# Side-chain swaps in a minibinder against an Araneus ventricosus RNase H type-1 domain-containing protein

The target was an RNase H type-1 domain-containing protein from Araneus ventricosus.

Target sequence: MDSDPNGRFKKIFTDGSKLNGRVGSDVVCLNEDRDMIWKLEIRLNDEASVFIAEAVAIQMAVEKVGPTKEKIVIFSDSKSVLMALESNKNHLEVIMKLRKILLVNPQIKLNWVRAHIGIYGNELADLSAKNATTK

Starting minibinder sequence: MDLEFAERVASALIENPGIVRVRIYEKDAKSDDETVSYGIDEKGKTAYIFRDKNGNYEVTLKLN

Here is the predicted structure of the unmutated complex.
């Protein structure tokens, strides 16, 4: 089909942010042509931390994908969330639930990306999360 | 599409009240569908599902 194996992966970019005391998350899924397939804008309560916002973004991405055999890569700029997922010592409910879902869906991979480095989809997710916080 | 996902989101909001609202956008959302608005009650909490005329969903946790 396609000659570029990386062009076949469905890529999902996540971000969480806090702006003006409001907390939001965003999730953007791109096809191989970098066109948006779907997007989530998530508002959290004002007491939520950026860590929680970033974990929720990944959680909702996994929930939106659902059971599939399609290969999916989720990109996050949160090393702390990714490290918490790899550790068996973090007992936060969102982390434990997400760990469980990822275990039974090995076709879903999480990759860290450096924030604001020009990865197109991640920049879109970052802008959308800030828009989510404006309400 | 995707009412089934919107309902899973509603359940997630009820179980995790840190999430207040989720807006769901799809590239191919059907713009000619009628709007939908209803609530889901679980565990003494209510989440509202709204589908606009463009086929995009908004799921909100009832706050008091």
């Amino acid at each position: 089909m396609d000659s570029d194996p990386n062009g076949r992966f469905k890529k999902i970019f996540t971000d969480g942010s806090k702006l003006n005391g409001r907390v939001g998350s965003d999730v953007v899924c791109l096809n191989e042509d970098r066109d948006m397939i779907w997007k989530l804008e998530i508002r959290l309560n004002d007491e939520a931390s950026v860590f929680i916002a970033e974990a929720v973004a990944i959680q909702m991405a996994v929930e939106k994908v659902g059971p599939t055999k399609e290969k999916i890569v989720i990109f996050s700029d949160s090393k702390s969330v990714l490290m918490a997922l790899e550790s068996n010592k973090n007992h936060l409910e969102v982390i434990m639930k997400l760990r469980k879902i990822l275990l039974v869906n090995p076709q879903i991979k999480l990759n860290w990306v450096r924030a604001h480095i020009g990865i197109y989809g991640n920049e879109l997710a970052d802008l959308s999360a800030k828009n989510a916080t404006t309400k | 599409m995707d009412l089934e996902f919107a309902e899973r989101v509603a359940s997630a909001l009820i179980e995790n009240p840190g999430i207040v609202r989720v807006r769901i956008y799809e590239k191919d959302a059907k713009s000619d569908d009628e709007t939908v608005s209803y609530g889901i009650d679980e565990k003494g909490k209510t989440a509202y599902i709204f589908r606009d005329k463009n086929g995009n969903y908004e799921v909100t946790l009832k706050l008091n």

However plausible they look, all structures and binding effects described here were computed, and none was measured.

1. The first candidate combined Phe5Tyr in the binder's first helix with Val22Lys in its first strand. Phe5 had rested against target Leu40, Glu63 and Lys64, and Val22 against target Ile42. The calculation strongly disfavored the pair, so the starting design remained the parent sequence. Tyr5 only grazed Glu63 and Lys64, while Lys22 lay against Leu40 instead of Ile42. Adding a hydroxyl and a charge probably disturbed hydrophobic packing, though the two effects could not be separated.

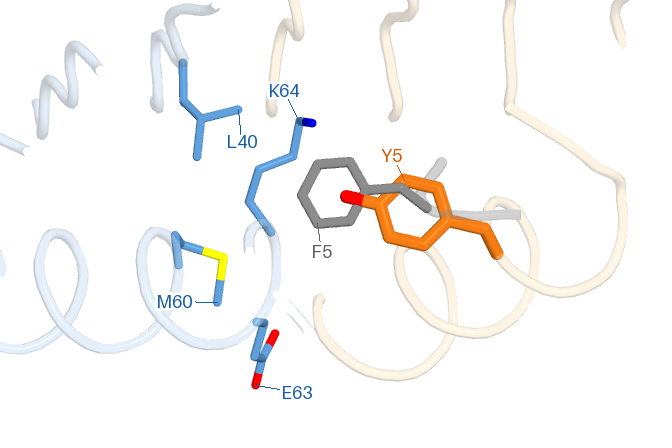
Phe5Tyr is shown with the old side chain in gray, the new one in orange, and target Leu40, Met60, Glu63 and Lys64 in blue. In every panel, a dashed line is a polar contact in that particular model; the discussion ignores those that don't recur across predictions.

2. Arg21Met replaced a strand residue that shared a backbone hydrogen bond with target Arg43 and lay against it, bringing like charges close together. Predicted binding was about the same, and the swap was not kept. Met21 preserved both the bond and the packing, which suggested that the charge repulsion had cost little.

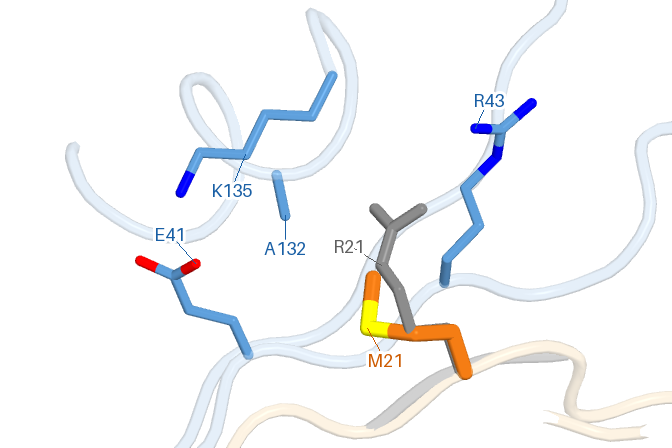
Arg21Met is shown with target Glu41, Arg43, Ala132 and Lys135.

3. Tyr25Phe removed the hydroxyl from a strand residue that touched target Lys39 and Glu41, with a backbone hydrogen bond to the former and a side-chain one to the latter. The calculation had no clear preference, and Tyr25 stayed. Phe25 kept everything but the bond to Glu41, and a salt bridge appeared between binder Glu15 and target Lys97. The hydroxyl seemed dispensable.

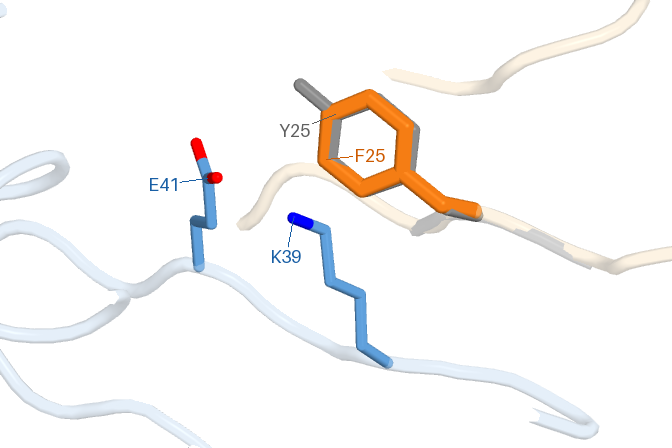
Tyr25Phe is shown beside target Lys39 and Glu41.

4. Ala12Ile enlarged a residue in the first helix that had no steady contact with the target. The swap was predicted to improve binding and entered the parent sequence. Ile12 settled against target Met60 and Glu63, its larger hydrophobic side chain probably covering surface that alanine could not reach. Elsewhere, binder Asp2 gained a salt bridge to target Lys64, and binder Arg8 lost its hydrogen bond to the Glu63 backbone.

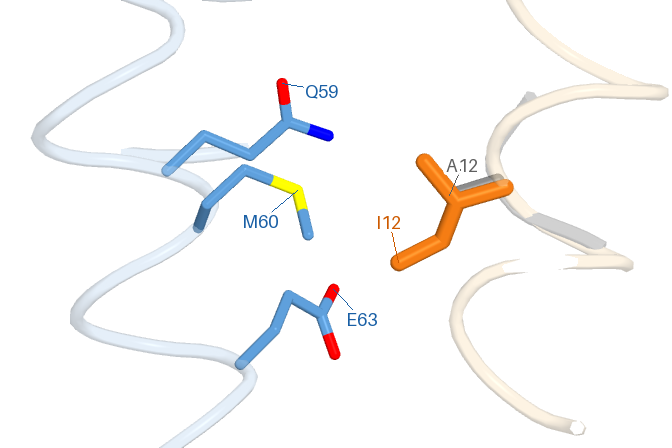
Ala12Ile is shown with target Gln59, Met60 and Glu63.

5. Arg21Tyr and Val22His changed neighboring strand positions. In this parent, Arg21 bonded to the backbone of target Lys135 as well as contacting Arg43, and Val22 touched target Ile42. By the model, the candidate was far less likely to bind, and it was dropped. Tyr21 kept the backbone bond and packing with Arg43 but lost Lys135, while His22 met target Leu40, Ile42 and Met60. Binder Val9 no longer touched Met60, and the Asp2 salt bridge disappeared. A bulkier, more polar ring may have crowded this hydrophobic patch, although Tyr21 could also have contributed.

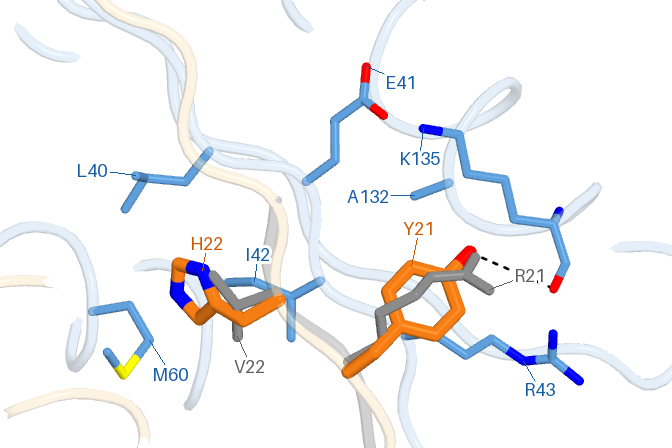
Arg21Tyr and Val22His are shown with target residues including Leu40, Ile42, Arg43, Met60 and Lys135.

6. Tyr25Ile put a branched aliphatic side chain where the ring had lain against target Lys39 and Glu41. Predicted binding hardly moved, and the parent sequence stood. Ile25 retained the backbone bond and the packing but could not hydrogen-bond to Glu41, which formed a salt bridge with binder Arg23. An aromatic ring was apparently unnecessary here.

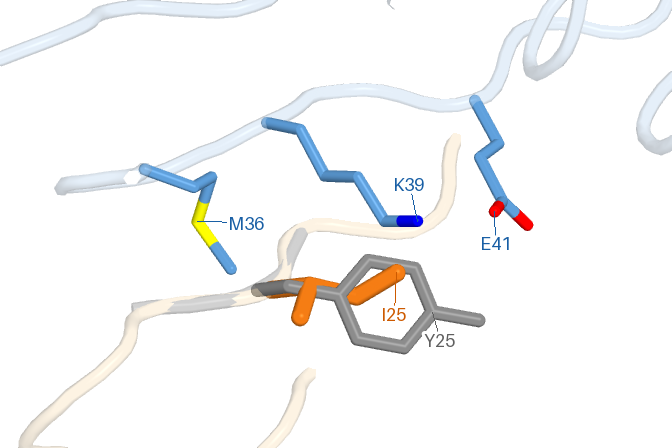
Tyr25Ile is shown with target Met36, Lys39 and Glu41.

7. Tyr25His placed a smaller, polar ring at the same site beside target Lys39 and Glu41. It was neither favored nor disfavored by the calculation and was not carried forward. His25 still touched both residues and held the backbone bond, though the hydrogen bond to Glu41 and binder Asp2's salt bridge were lost. Backbone pairing seemed to matter more here than the kind of side chain.

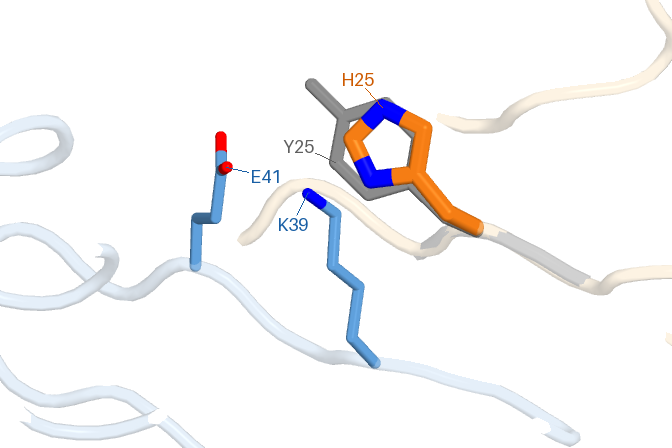
Tyr25His is shown beside target Lys39 and Glu41.

8. Arg8Gln and Glu15Gln neutralized two charges on the first helix. Arg8 had formed a salt bridge with target Glu63, whereas Glu15 had only brushed target Lys97. The model rated the candidate about as likely to bind as the parent sequence, which was retained. Gln8 hydrogen-bonded to Glu63, Gln15 made no lasting contact, and binder Asp2 lost its salt bridge. The new hydrogen bond may have been an adequate substitute for the charge pair at Glu63.

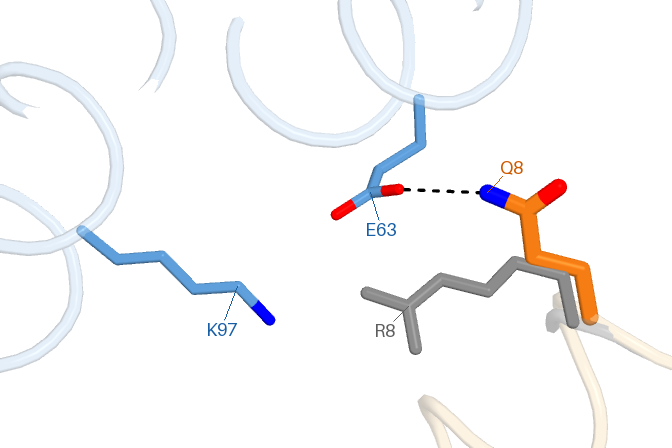
Arg8Gln is shown with target Glu63 and Lys97.

9. Arg23Leu altered a strand residue that paired through its backbone with target Glu41 and leaned on target Lys135. Predicted binding was essentially unchanged, so Arg23 stayed. Leu23 kept the backbone bond and lay against Glu41 instead of Lys135, while binder Tyr25 lost its hydrogen bond to Glu41. The preserved strand pairing probably explained the tolerance.

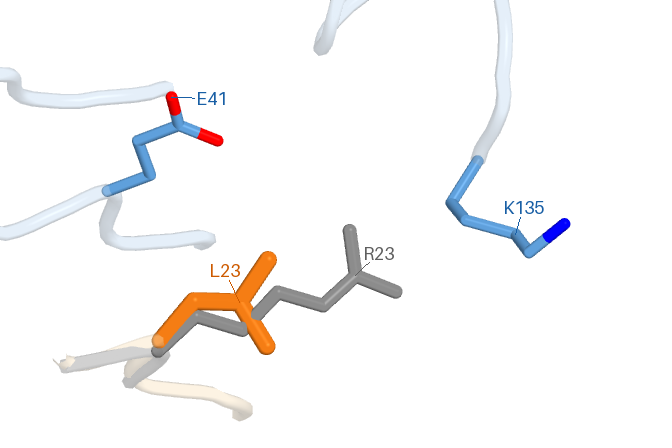
Arg23Leu is shown with target Glu41 and Lys135.

10. Gly18His added a side chain to a loop residue whose backbone bonded to that of target Asn45. The calculation found little difference, and the swap was left out. His18 kept that bond and reached target Ile52, and the backbone of binder Pro17 also bonded to Asn45, but the Asp2 salt bridge was lost. The added contacts may have been offset by giving up glycine's backbone freedom.

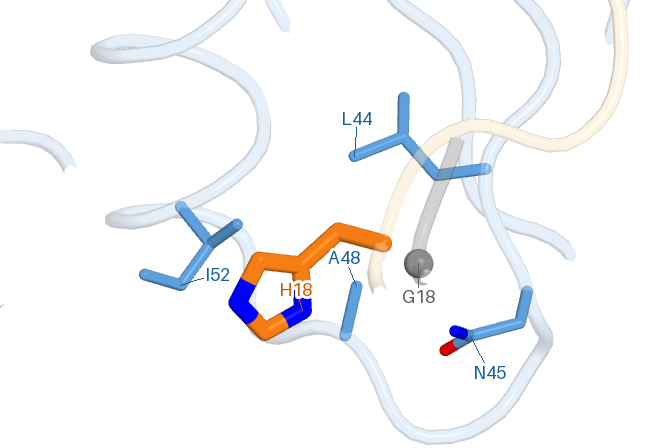
Gly18His is shown with target Leu44, Asn45, Ala48 and Ile52.

11. Val20Ile and Val22Glu came together in the first strand. Val20 had shared a backbone bond with target Arg43 and touched Arg43, Leu44 and Asn45, while Val22 had rested on target Ile42. Predicted binding was far weaker, and the parent sequence was kept. The model could not place this candidate on the target with confidence, so no new contacts could be assigned. A carboxylate facing hydrophobic Ile42 was a likelier cause than the conservative swap at position 20, but neither was tested alone.

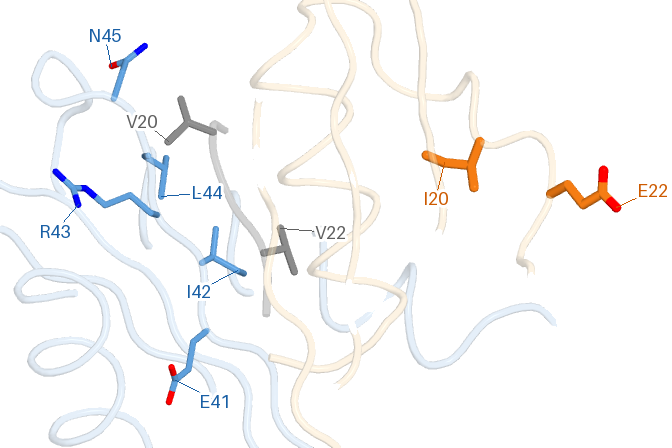
Val20Ile and Val22Glu are shown laid onto the parent's pose, beside target Glu41, Ile42, Arg43, Leu44 and Asn45.

12. Ile24Val and Tyr25Phe trimmed two strand residues, the first touching target Leu40 and the second target Lys39 and Glu41. The pair was predicted to leave binding much as it was, and neither swap was adopted. Val24 still reached Leu40, and Phe25 lost only the hydrogen bond to Glu41. A slightly smaller hydrophobic residue appeared sufficient at position 24.

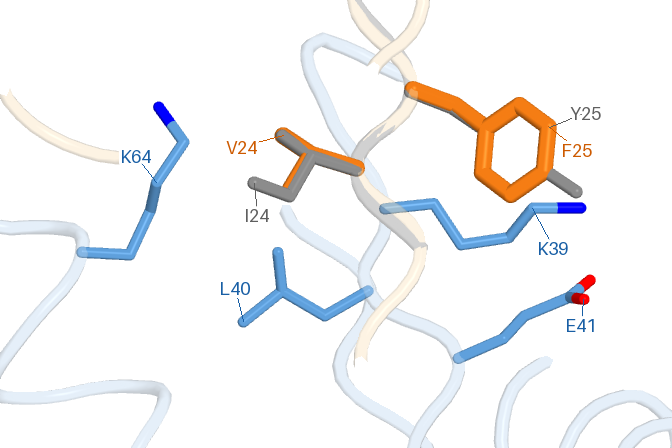
Ile24Val and Tyr25Phe are shown with target Lys39, Leu40, Glu41 and Lys64.

13. Arg21Lys was combined with Tyr25Phe. Arg21 had contacted target Arg43 and Lys135, and Tyr25 target Lys39 and Glu41. The candidate came out roughly level with the parent sequence in the calculation and did not replace it. Lys21 retained only its backbone bond to Arg43, Phe25 behaved as before, and binder Asp2's salt bridge was absent. The side-chain contacts of Arg21 therefore seemed to contribute little.

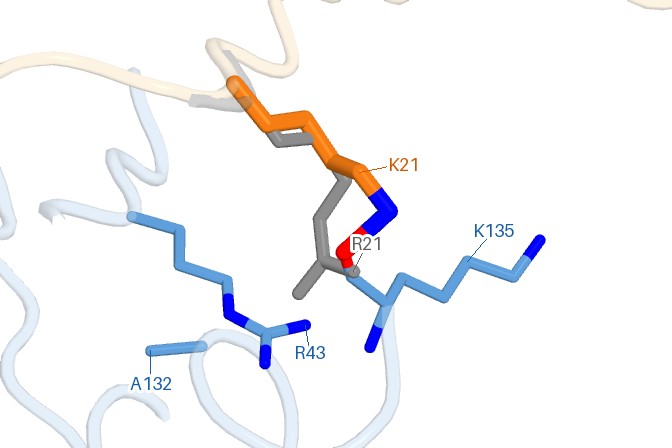
Arg21Lys is shown with target Arg43, Ala132 and Lys135.

14. Asn16Gln lengthened a loop residue that had only skimmed target Gln59, and Val36Leu changed a second-strand residue with no steady target contact. Predicted binding was stronger, and both swaps joined Ala12Ile in the parent sequence. Gln16 hydrogen-bonded to Gln59, Leu36 still made no steady contact, and binder Asp2 lost its salt bridge. Glutamine's extra methylene plausibly brought the amide within bonding range, but an effect of Leu36 on the binder's own fold could not be excluded.

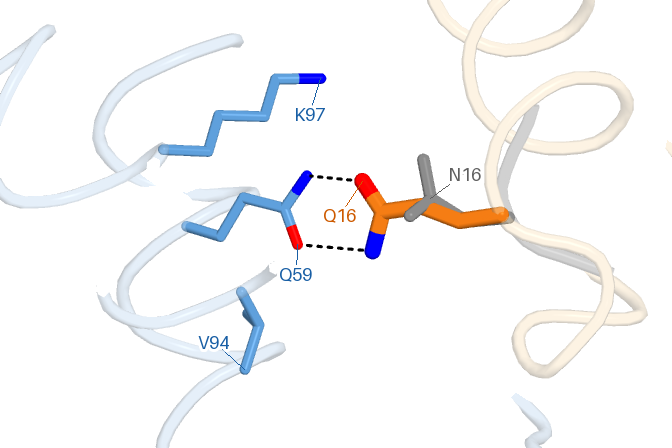
Asn16Gln is shown with target Gln59, Val94 and Lys97.

15. Tyr25Ile was tried on the new parent sequence, where Tyr25 still lay against target Lys39 and Glu41. The model saw no appreciable change in binding, and tyrosine was retained. As in candidate 6, Ile25 kept the packing and backbone bond, and binder Arg23 formed a salt bridge with Glu41, perhaps compensating for the lost hydrogen bond.

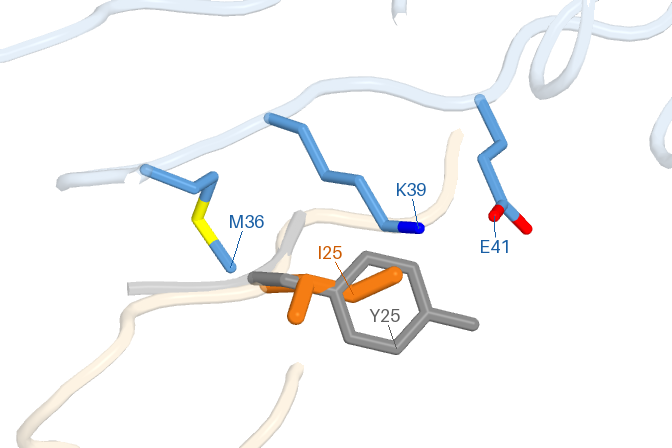
Tyr25Ile is shown near target Met36, Lys39 and Glu41.

16. Asp2Leu accompanied Tyr25Ile. Asp2, early in the first helix, had no steady target contact in this parent, while Tyr25 touched target Lys39 and Glu41. Predicted binding stayed about level, and neither swap was kept. Leu2 made only glancing contact with target Lys64, and Ile25 and Arg23 behaved as in the previous candidate. Position 2 was probably too peripheral to matter much.

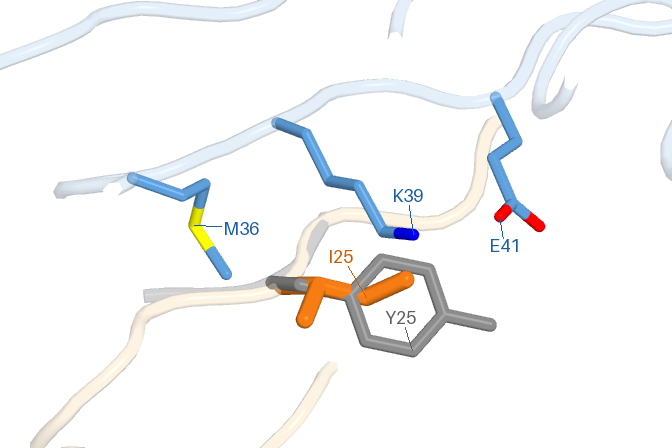
Tyr25Ile is shown alongside target Met36, Lys39 and Glu41.

17. Val20Phe introduced a large ring where valine had touched target Arg43, Leu44 and Asn45. By the model, this candidate was about as likely to bind as the parent sequence, so Val20 stayed. Phe20 met the same residues and kept the backbone bond to Arg43. The site apparently had room to spare, which added to the suspicion that Glu22 had been the problem in candidate 11.

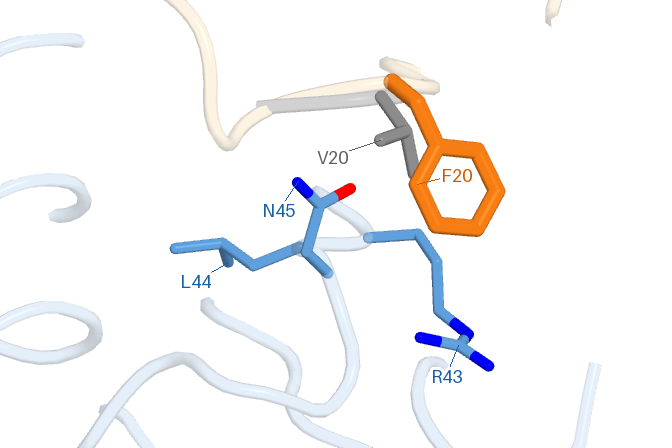
Val20Phe is shown with target Arg43, Leu44 and Asn45.

18. Gln16Val removed the loop amide that hydrogen-bonded to target Gln59. The calculation was largely indifferent, and Gln16 was retained. Val16 made only faint contact with target Gln59 and Lys97. Since losing the hydrogen bond had no clear cost, the contacts alone did not explain the gain in candidate 14.

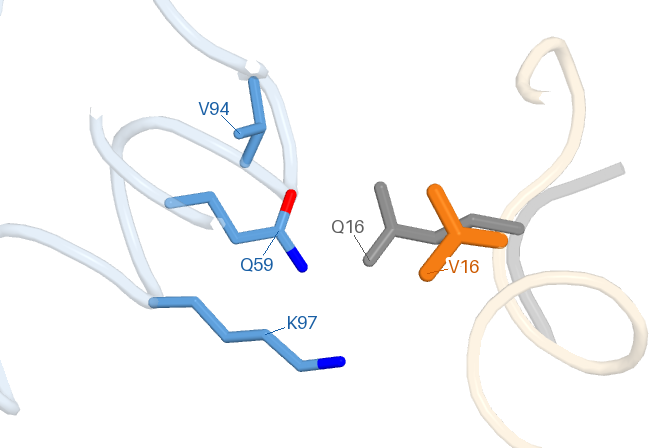
Gln16Val is shown with target Gln59, Val94 and Lys97.

The best design overall was candidate 14, carrying Ala12Ile, Asn16Gln and Val36Leu. Its predicted binding was stronger than that of the starting design, and its interface was modelled with confidence.

Final sequence: MDLEFAERVASILIEQPGIVRVRIYEKDAKSDDETLSYGIDEKGKTAYIFRDKNGNYEVTLKLN

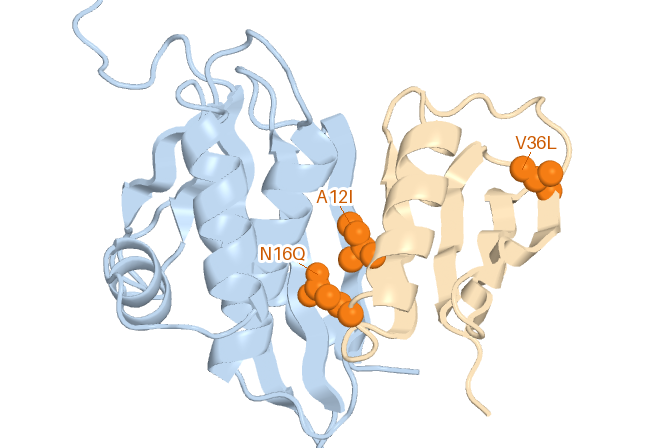
The whole final complex is shown with the target in pale blue, the binder in pale orange, and the side chains that differ from the start as orange spheres.

For this target, the predictions favored a binder that paired its backbone with an exposed target strand and covered the hydrophobic patch beside it. Binder residues 18, 20, 21, 23, 25 and 27 supplied the backbone hydrogen bonds to target Asn45, Arg43, Glu41, Lys39 and Ile37. Binder Phe5, Val9, Ile12, Ile19, Val22 and Ile24 supplied the nonpolar side chains against target Leu40, Ile42, Val56 and Met60. The only gain traced to a single swap came from isoleucine at position 12, a hydrophobic residue large enough to reach Met60 and Glu63. Gln16 and Leu36 were favored as a pair, with the credit unresolved.

The predictions were permissive at binder positions 18, 20, 21, 23 and 25, where differing side chains preserved the backbone bonds without a net gain, and they accepted valine at 24. In the final model, binder Arg8, Glu15 and Glu26 formed salt bridges with target Glu63, Lys97 and Lys64, respectively, though glutamine did about as well at 8 and 15, and position 26 was never varied. Above all, the predictions favored keeping a small hydrophobic residue at position 22 and avoiding charged or bulky polar ones there. Every strongly disfavored candidate carried lysine, histidine or glutamate at that position, although always with a second swap.